Mutations in a minibinder against an Asgard DUF3201 protein

The target was a DUF3201 domain-containing protein from the Asgard group.

Target sequence: MTDLKKFLEENKEKIHDLLNHMWHTIERIAIRLEDKIPDIDLDNSHGNFIELADGWVESYYANPSIGFPYGEIGYSLDGLFCVFSINSTKVDEKLLVKITELFQENESITCQIYGGDDCFTTFYHSKDASDFDELLKSIKKSKENVLQLEINVAAFSEEDVRESFIESIYVLYQFLETNEILEQLPMYEVED

Starting binder sequence: MRFSFFPRSDSLERVLFRYENDGDLDSFSFTDRLILRVYEETGNKRIVRLFQIAALVILFDRYENGDNDEEEIEELIEKAADMAIEEAKSE

Predicted starting complex, target first:
């Protein structure tokens, strides 16, 4: 009998260390970017740990992440990510060409534009992009006002890849801010 | 406390969407192909998440120890996928 739960229980200390690694990594990235991207707030964080004791496997944590009004830096099960909220009416062929040029030479970085009710409709993916006209028609059909523009790198990437990722976040931010593409979302208030 | 975060798609949902639109398995990473396999065989998103955690544990352990034997890492991850598929059958 295969015992996936036994494997995970035997490795619960490593899972704890993994979650700490994920948090430490995004904190370092946010600290590096704090002076360059206004509104990064290290206290505006979110993410739960997986419960490994008697409540094991009944909870899935939200990705460890640090948010700001127009973006998020996080560490998901599939790697490091940074997402910016963008105005969908600003997405045109000129923007898509520029985004492609920013990342086409960096095989370690994947870039996506997505949206939809559950944020699973991908309009642009740097490894699949082939027809901007069809992509733009799809965005117009969706009638979304806000889209998510995400860059990511694989989990546990080497230091030079992580440094390149940090630089790419800032380059992308500068481009989006300068061209007034960023879209701020209202703050979510916690109800008592 | 105020909090402003975007919903972010589940990695399984993004992998499935890309596969349905592209269909080219060769463009997917080793781990993403195994995510697809586990989901195709089980239909169970919770089991896929347990597999992803197991895969990350294997990768993290190798990353911490500086072990870069790609073939051994892939064998361990594939074994974790097999365990996930078997776990779904036991329930």
């Amino acid at each position: 009998m295969t015992d996936l739960k036994k494997f995970l229980e035997e490795n619960k200390e490593k899972i704890h260390d993994l979650l700490n690694h994920m948090w430490h990594t995004i904190e370092r990235i946010a600290i590096r970017l704090e002076d360059k991207i206004p509104d990064i707030d290290l206290d505006n964080s979110h993410g739960n740990f997986i419960e490994l004791a008697d409540g094991w496997v009944e909870s899935y944590y939200a990705n460890p992440s640090i948010g700001f009004p127009y973006g998020e830096i996080g560490y998901s099960l599939d790697g490091l990510f940074c997402v910016f909220s963008i105005n969908s009416t600003k997405v045109d062929e000129k923007l898509l060409v520029k985004i492609t040029e920013l990342f086409q030479e960096n095989e370690s970085i994947t870039c996506q534009i997505y949206g939809g009710d559950d944020c699973f409709t991908t309009f642009y993916h740097s490894k699949d992009a082939s027809d901007f006209d069809e992509l733009l028609k799809s965005i117009k059909k969706s009638k979304e006002n806000v889209l998510q523009l995400e860059i990511n790198v694989a989990a546990f990437s080497e230091e030079d890849v992580r440094e390149s990722f940090i630089e790419s976040i800032y380059v992308l931010y500068q481009f989006l801010e300068t061209n007034e593409i960023l879209e701020q979302l209202p703050m979510y208030e916690v109800e008592d | 406390m105020r909090f402003s975060f975007f919903p972010r798609s589940d990695s399984l949902e993004r992998v499935l969407f890309r596969y349905e639109n592209d269909g080219d398995l060769d463009s997917f990473s080793f781990t993403d192909r195994l995510i697809l396999r586990v989901y195709e065989e089980t239909g169970n998103k919770r089991i896929v998440r347990l597999f992803q955690i197991a895969a990350l544990v294997i990768l993290f352990d190798r990353y911490e120890n500086g072990d870069n034997d790609e073939e051994e890492i892939e064998e361990l991850i594939e074994k974790a996928a097999d365990m996930a598929i078997e776990e779904a059958k036991s329930e």

All structures and binding effects described here were computed, and none was tested by experiment.

The first trial made Phe17Arg in the binder's first helix, where the phenylalanine had rested against target Thr122. Predicted binding was stronger, and this design became the parent for further mutations. Arg17 lay against target Phe120, while binder Arg49 lost contact with target Tyr60. Arginine's flat, charged end pairs well with aromatic rings, which may explain the gain.

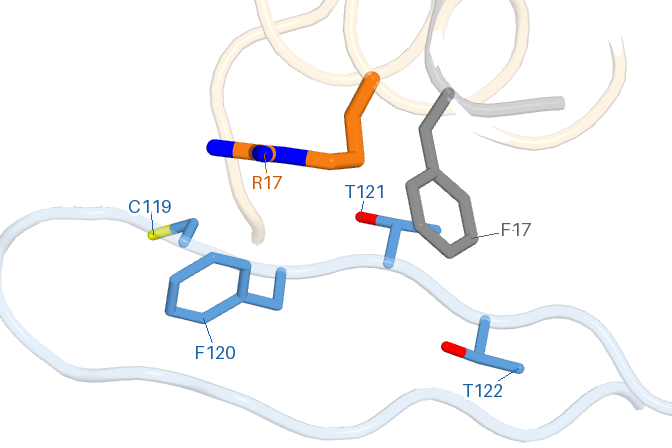
Phe17Arg near target Phe120 and Thr122, with the old side chain gray, the new one orange and target residues blue. Throughout, dashed lines are the polar contacts of just the one model drawn; the discussion ignores those that don't recur across predictions.

The second trial combined Arg14Ile with Ala54Tyr. In the first helix, Arg14 had formed a hydrogen bond with target Gln112 and a salt bridge with Glu150; in the third, Ala54 had touched target Phe7. The result was a far poorer predicted binder. The pose shifted, Ile14 only grazed target Phe120, and Tyr54 stayed on Phe7. Lost polar bonds or crowding by tyrosine could have contributed, but the two were not separated.

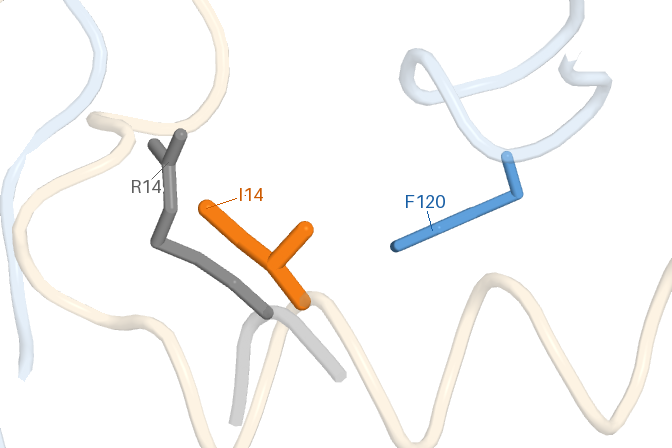
Arg14Ile near target Phe120, with the old binder overlaid on the new pose.

Next came Phe3Asp in the N-terminal loop and Phe60Tyr in the third helix. Phe3 had only brushed the target, whereas Phe60 had packed against target Lys14, Asp17, Leu18, His21 and Phe156. The pair was expected to hurt binding. In a shifted pose, Asp3 found no lasting partner and Tyr60 retained only Leu18 and Phe156. The added hydroxyl may have fitted poorly, although Asp3 could also have been responsible.

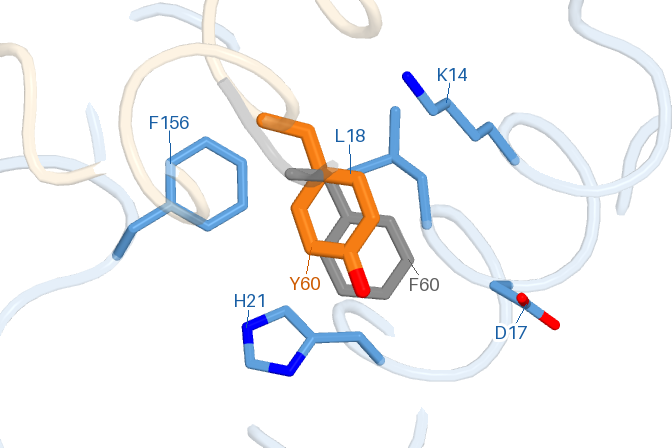
Phe60Tyr among target Lys14, Asp17, Leu18, His21 and Phe156.

The fourth trial paired Asn21Gly with Glu87Ser. Asn21, in the first helix, had no stable target contact; Glu87, in the fourth, had hydrogen-bonded to target Thr2, touched Leu4 and formed a salt bridge with Lys5. Predicted binding was about the same. Gly21 remained free of the target and Ser87 touched only Thr2, suggesting that the salt bridge was dispensable.

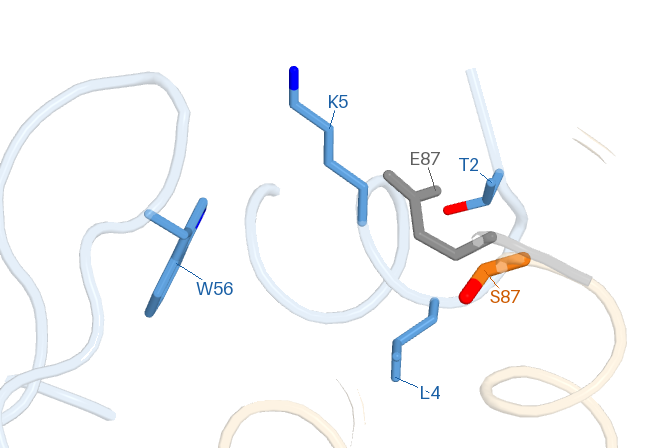
Glu87Ser beside target Thr2, Leu4 and Lys5.

Arg46Lys and Gln52Met were tried together in the third helix. Arg46 had formed a salt bridge with target Glu58, and Gln52 had leaned on target Leu77. The mutations were expected neither to help nor to hurt. Both interactions survived, probably because lysine kept the positive charge and methionine offered a similar reach.

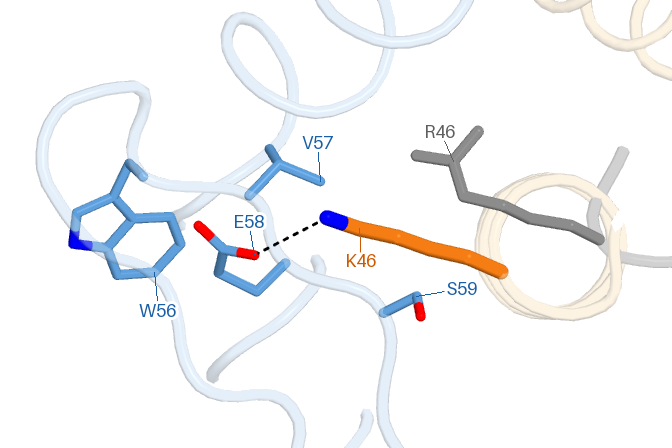
Arg46Lys near target Trp56 and Glu58.

The sixth trial made Ile53Tyr in the third helix and Ser90His in the fourth. Ile53 had sat against target Ile15 and Ile50, while Ser90 had scarcely reached target Thr2. Predicted binding was much weaker. Tyr53 kept Ile50 but exchanged Ile15 for target Ala62 and Leu77, His90 settled on Thr2, and the N-terminal loop lost contacts. The ring may have been too bulky for the isoleucine's site, though its effect was not isolated.

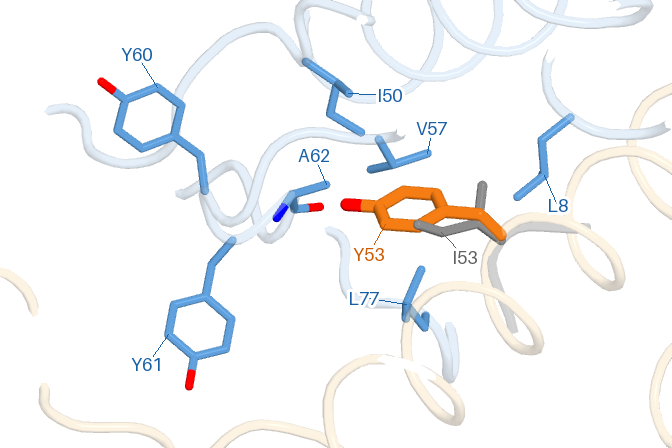
Ile53Tyr among target Leu8, Ile50, Ala62 and Leu77.

Phe6Pro was then combined with Gln52His. In the N-terminal loop, Phe6 had contacted target Tyr114, Val146 and Tyr188, with a hydrogen bond from its backbone to Gln148; Gln52 had touched target Leu77. This was a poorer predicted binder. His52 kept Leu77, but Pro6 merely skimmed Gln148, and the binder's first residues picked up new contacts. Proline lacks both an aromatic ring and a backbone hydrogen-bond donor, a plausible cause, although histidine may have contributed.

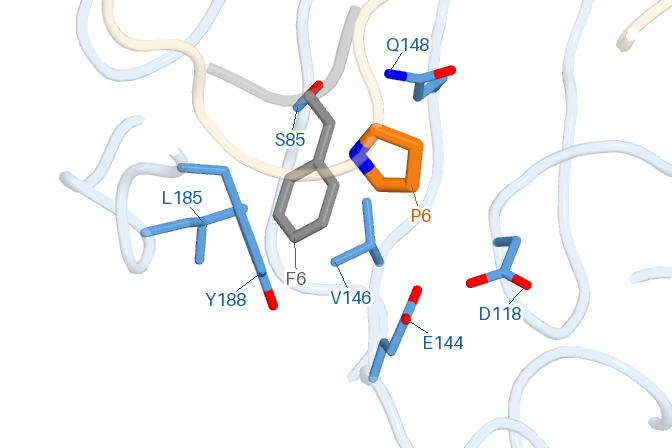
Phe6Pro near target Val146, Gln148 and Tyr188.

The eighth trial joined Arg14Tyr with Leu56Trp. Arg14 had bonded to target Gln112 and Glu150, and Leu56, in the third helix, had touched target Leu18, Leu77 and Phe156. The pair was expected to help, and both joined Arg17 in the new parent. Tyr14 traded the polar bonds for contact with target Tyr114. Trp56 kept the leucine's partners, added target Met22, Tyr75, Ser76 and Ala155, and hydrogen-bonded to Asn63. The pose shifted, bringing binder Ser9 into hydrogen bonds with target His46 and Asn63 as binder Phe6 left its earlier site. The indole probably filled a pocket that leucine had only partly occupied, but this trial alone could not divide the credit.

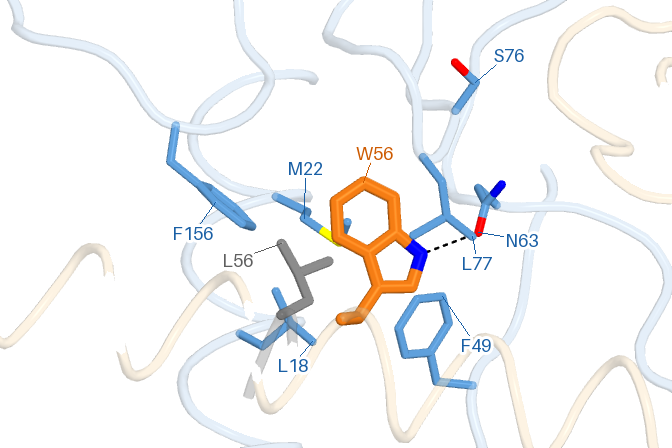
Leu56Trp among target Leu18, Met22, Asn63, Leu77 and Phe156.

Ala80Leu changed a fourth-helix residue that had made glancing contact with target Leu4. Predicted binding was essentially unchanged, and the parent was kept. Leu80 reached target Phe7, but this hydrophobic contact apparently added little.

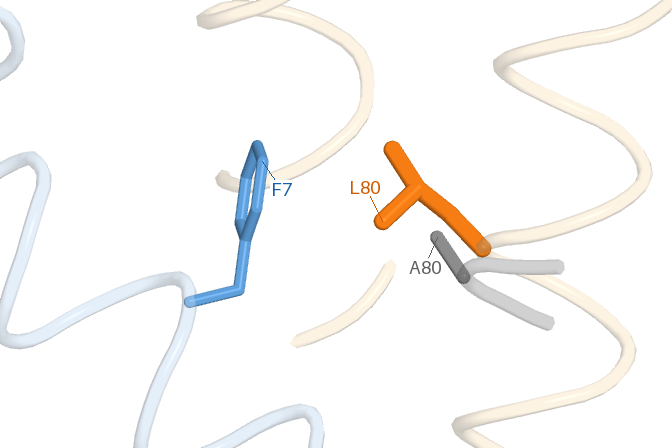
Ala80Leu beside target Phe7.

The tenth trial made Asn21Arg. In the current parent, Asn21 lay against target Asp117 and hydrogen-bonded to its backbone. Predicted binding weakened. Arg21 only brushed target Thr122, and binder Ser9, Tyr14 and Arg49 also lost interactions. Since glycine had been tolerated in the earlier pose, the cost may have come from accommodating a long side chain, or from losing a bond specific to the newer pose.

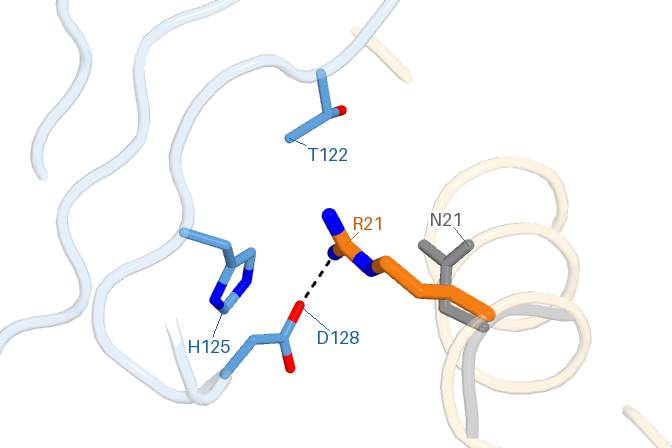
Asn21Arg near target Thr122, His125 and Asp128, with the old binder overlaid on the new pose.

Phe5Tyr added a hydroxyl to a loop residue that had nestled against target Val83, Gln148 and Leu185. The variant was a comparable predicted binder and was not carried forward. Tyr5 kept Gln148 and Leu185 and swapped Val83 for target Gly116 and Asp117, suggesting room for either ring.

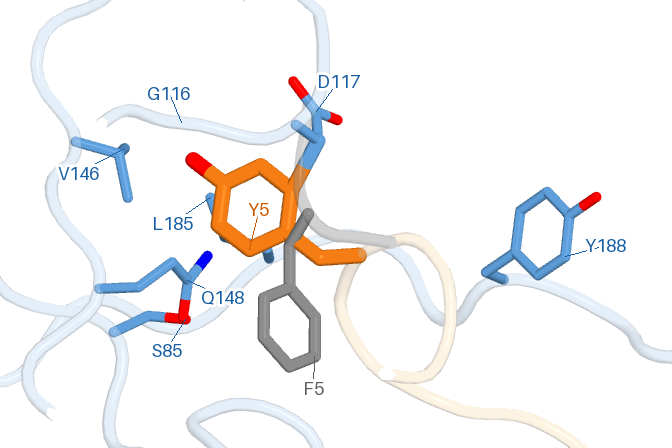
Phe5Tyr among target Gly116, Asp117, Gln148 and Leu185.

The twelfth trial made the reversion Trp56Leu while retaining Tyr14. The tryptophan had spanned the pocket from target Leu18 to Phe156 and bonded to Asn63. The mutation was expected to hurt greatly. Leu56 reached only target Leu18, Met22 and Leu77, and binder Ser9 lost its hydrogen bonds to target His46 and Ser65. This isolated the importance of Trp56 in this parent, where it seemed both to fill the pocket and to support the loop's placement.

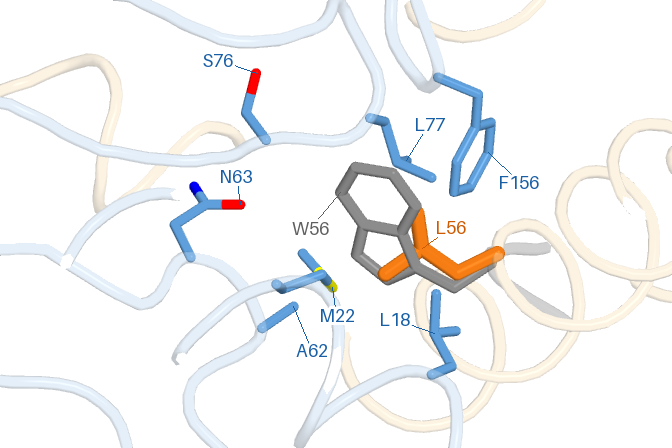
Trp56Leu among target Leu18, Met22, Asn63, Leu77 and Phe156.

Asp32Ser removed a second-helix negative charge that had sat close to another on target Asp78. Predicted binding was far weaker. Ser32 had no steady partner, the pose moved, and binder Arg8 lost its salt bridge with Asp78 and its backbone hydrogen bond to target Glu72. The local contacts did not explain this, since relieving repulsion should have helped. Asp32 may instead have held Arg8 or its loop in position.

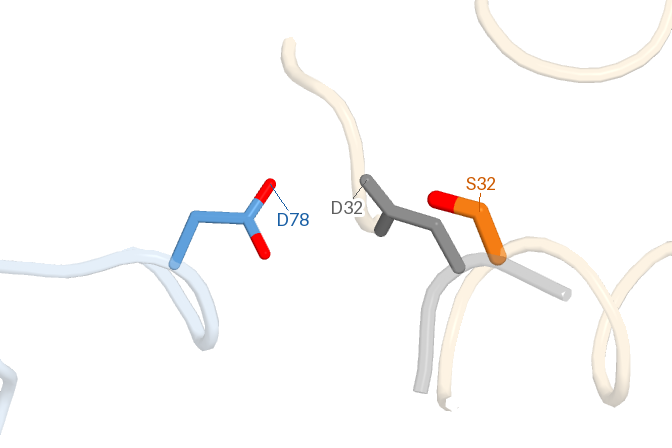
Asp32Ser beside target Asp78.

The fourteenth trial made Ser9Phe in the N-terminal loop. Ser9 had hydrogen-bonded to target His46, Ser65 and Glu72, bonded through its backbone to Asn63, and touched Phe81. The variant was a much poorer predicted binder. Phe9 lay against target Phe120 instead, and binder Ser11 and Ser29 also lost hydrogen bonds. A large ring without a hydroxyl probably could neither fit the serine's site nor satisfy its polar partners.

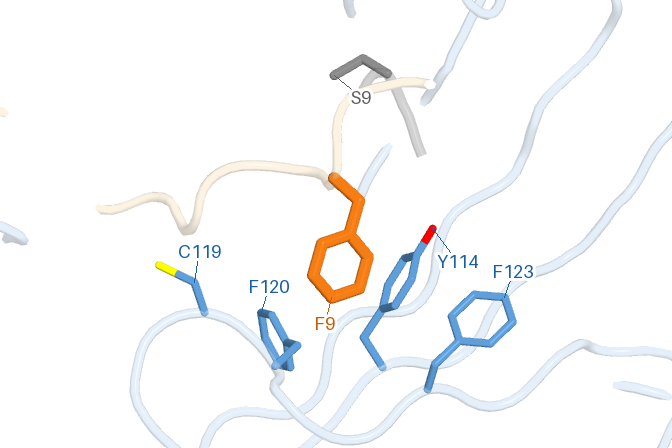
Ser9Phe near target Tyr114, Phe120 and Phe123, with the old binder overlaid on the new pose.

Tyr63Gln replaced a third-helix ring that had rested on target Phe156 and Ser157. Predicted binding hardly moved, so the parent stood. Gln63 still touched Phe156 and hydrogen-bonded to its backbone, perhaps offsetting the loss of the ring and of polar bonds made by binder Arg49 and Glu64.

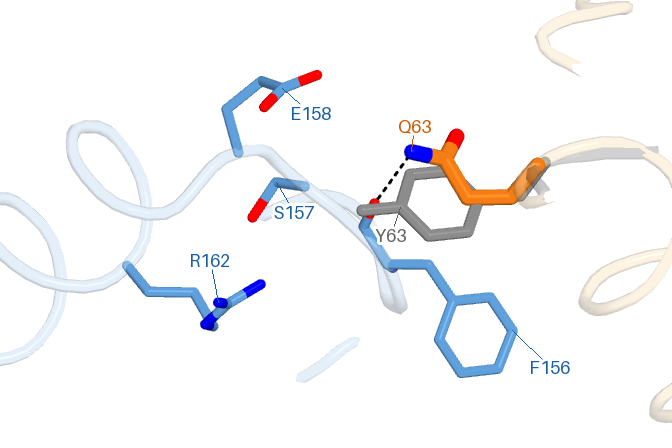
Tyr63Gln near target Phe156 and Ser157.

Ile53Glu put a charge where the isoleucine had contacted target Leu8, Ile15 and Ile50. It was expected to make little difference and was not adopted. Glu53 kept those partners, added target Phe49 and hydrogen-bonded to the backbone of Ile50. Its slim carbon chain may have preserved the packing while its tip found a polar partner. Together with the tyrosine variant, this suggested that size mattered more here than polarity.

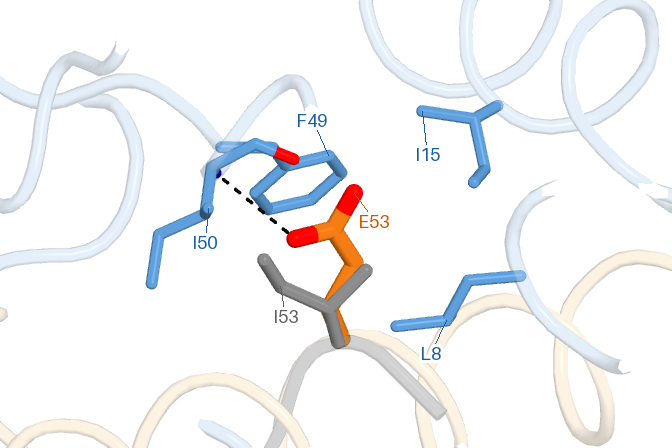
Ile53Glu among target Leu8, Ile15, Phe49 and Ile50.

The best design overall came from the eighth trial. It carried Arg14Tyr, Phe17Arg and Leu56Trp, and was a better predicted binder than the start, with a confidently modeled interface.

Final binder sequence: MRFSFFPRSDSLEYVLRRYENDGDLDSFSFTDRLILRVYEETGNKRIVRLFQIAAWVILFDRYENGDNDEEEIEELIEKAADMAIEEAKSE

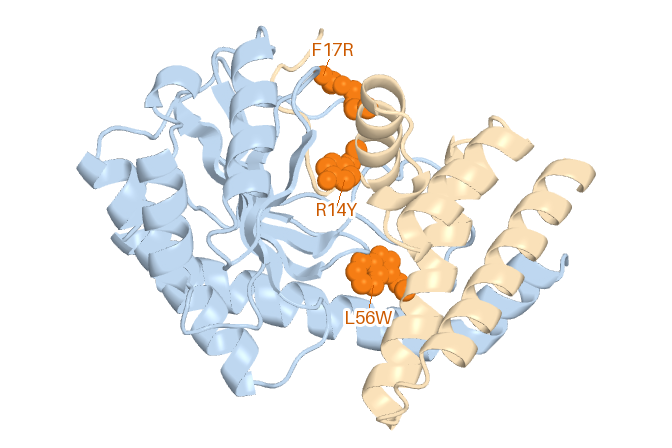
The final complex, with the target pale blue, the binder pale orange and side chains that differ from the start shown as orange spheres.

The predictions favored a binder anchored by its third helix and N-terminal loop. The clearest preferences were tryptophan at position 56, filling the pocket around target Leu18, Asn63, Leu77 and Phe156, and a small hydrogen-bonding serine at position 9. They also favored keeping binder Asp32 despite its like-charged neighbor, Asn21 beside target Asp117, and Arg17, which formed a salt bridge with Asp117 in the final pose. Support for binder Phe60, Tyr14 and a nonaromatic residue at position 53 was less certain because it came from paired mutations.

Binder positions 5, 46, 52, 63, 80 and 87 each accepted a substitution without predicted gain. The changes to avoid, on these predictions, were shrinking Trp56 to leucine, placing bulky side chains at positions 9 or 21 and probably 53, and removing the charge at position 32 merely because it looked repulsive.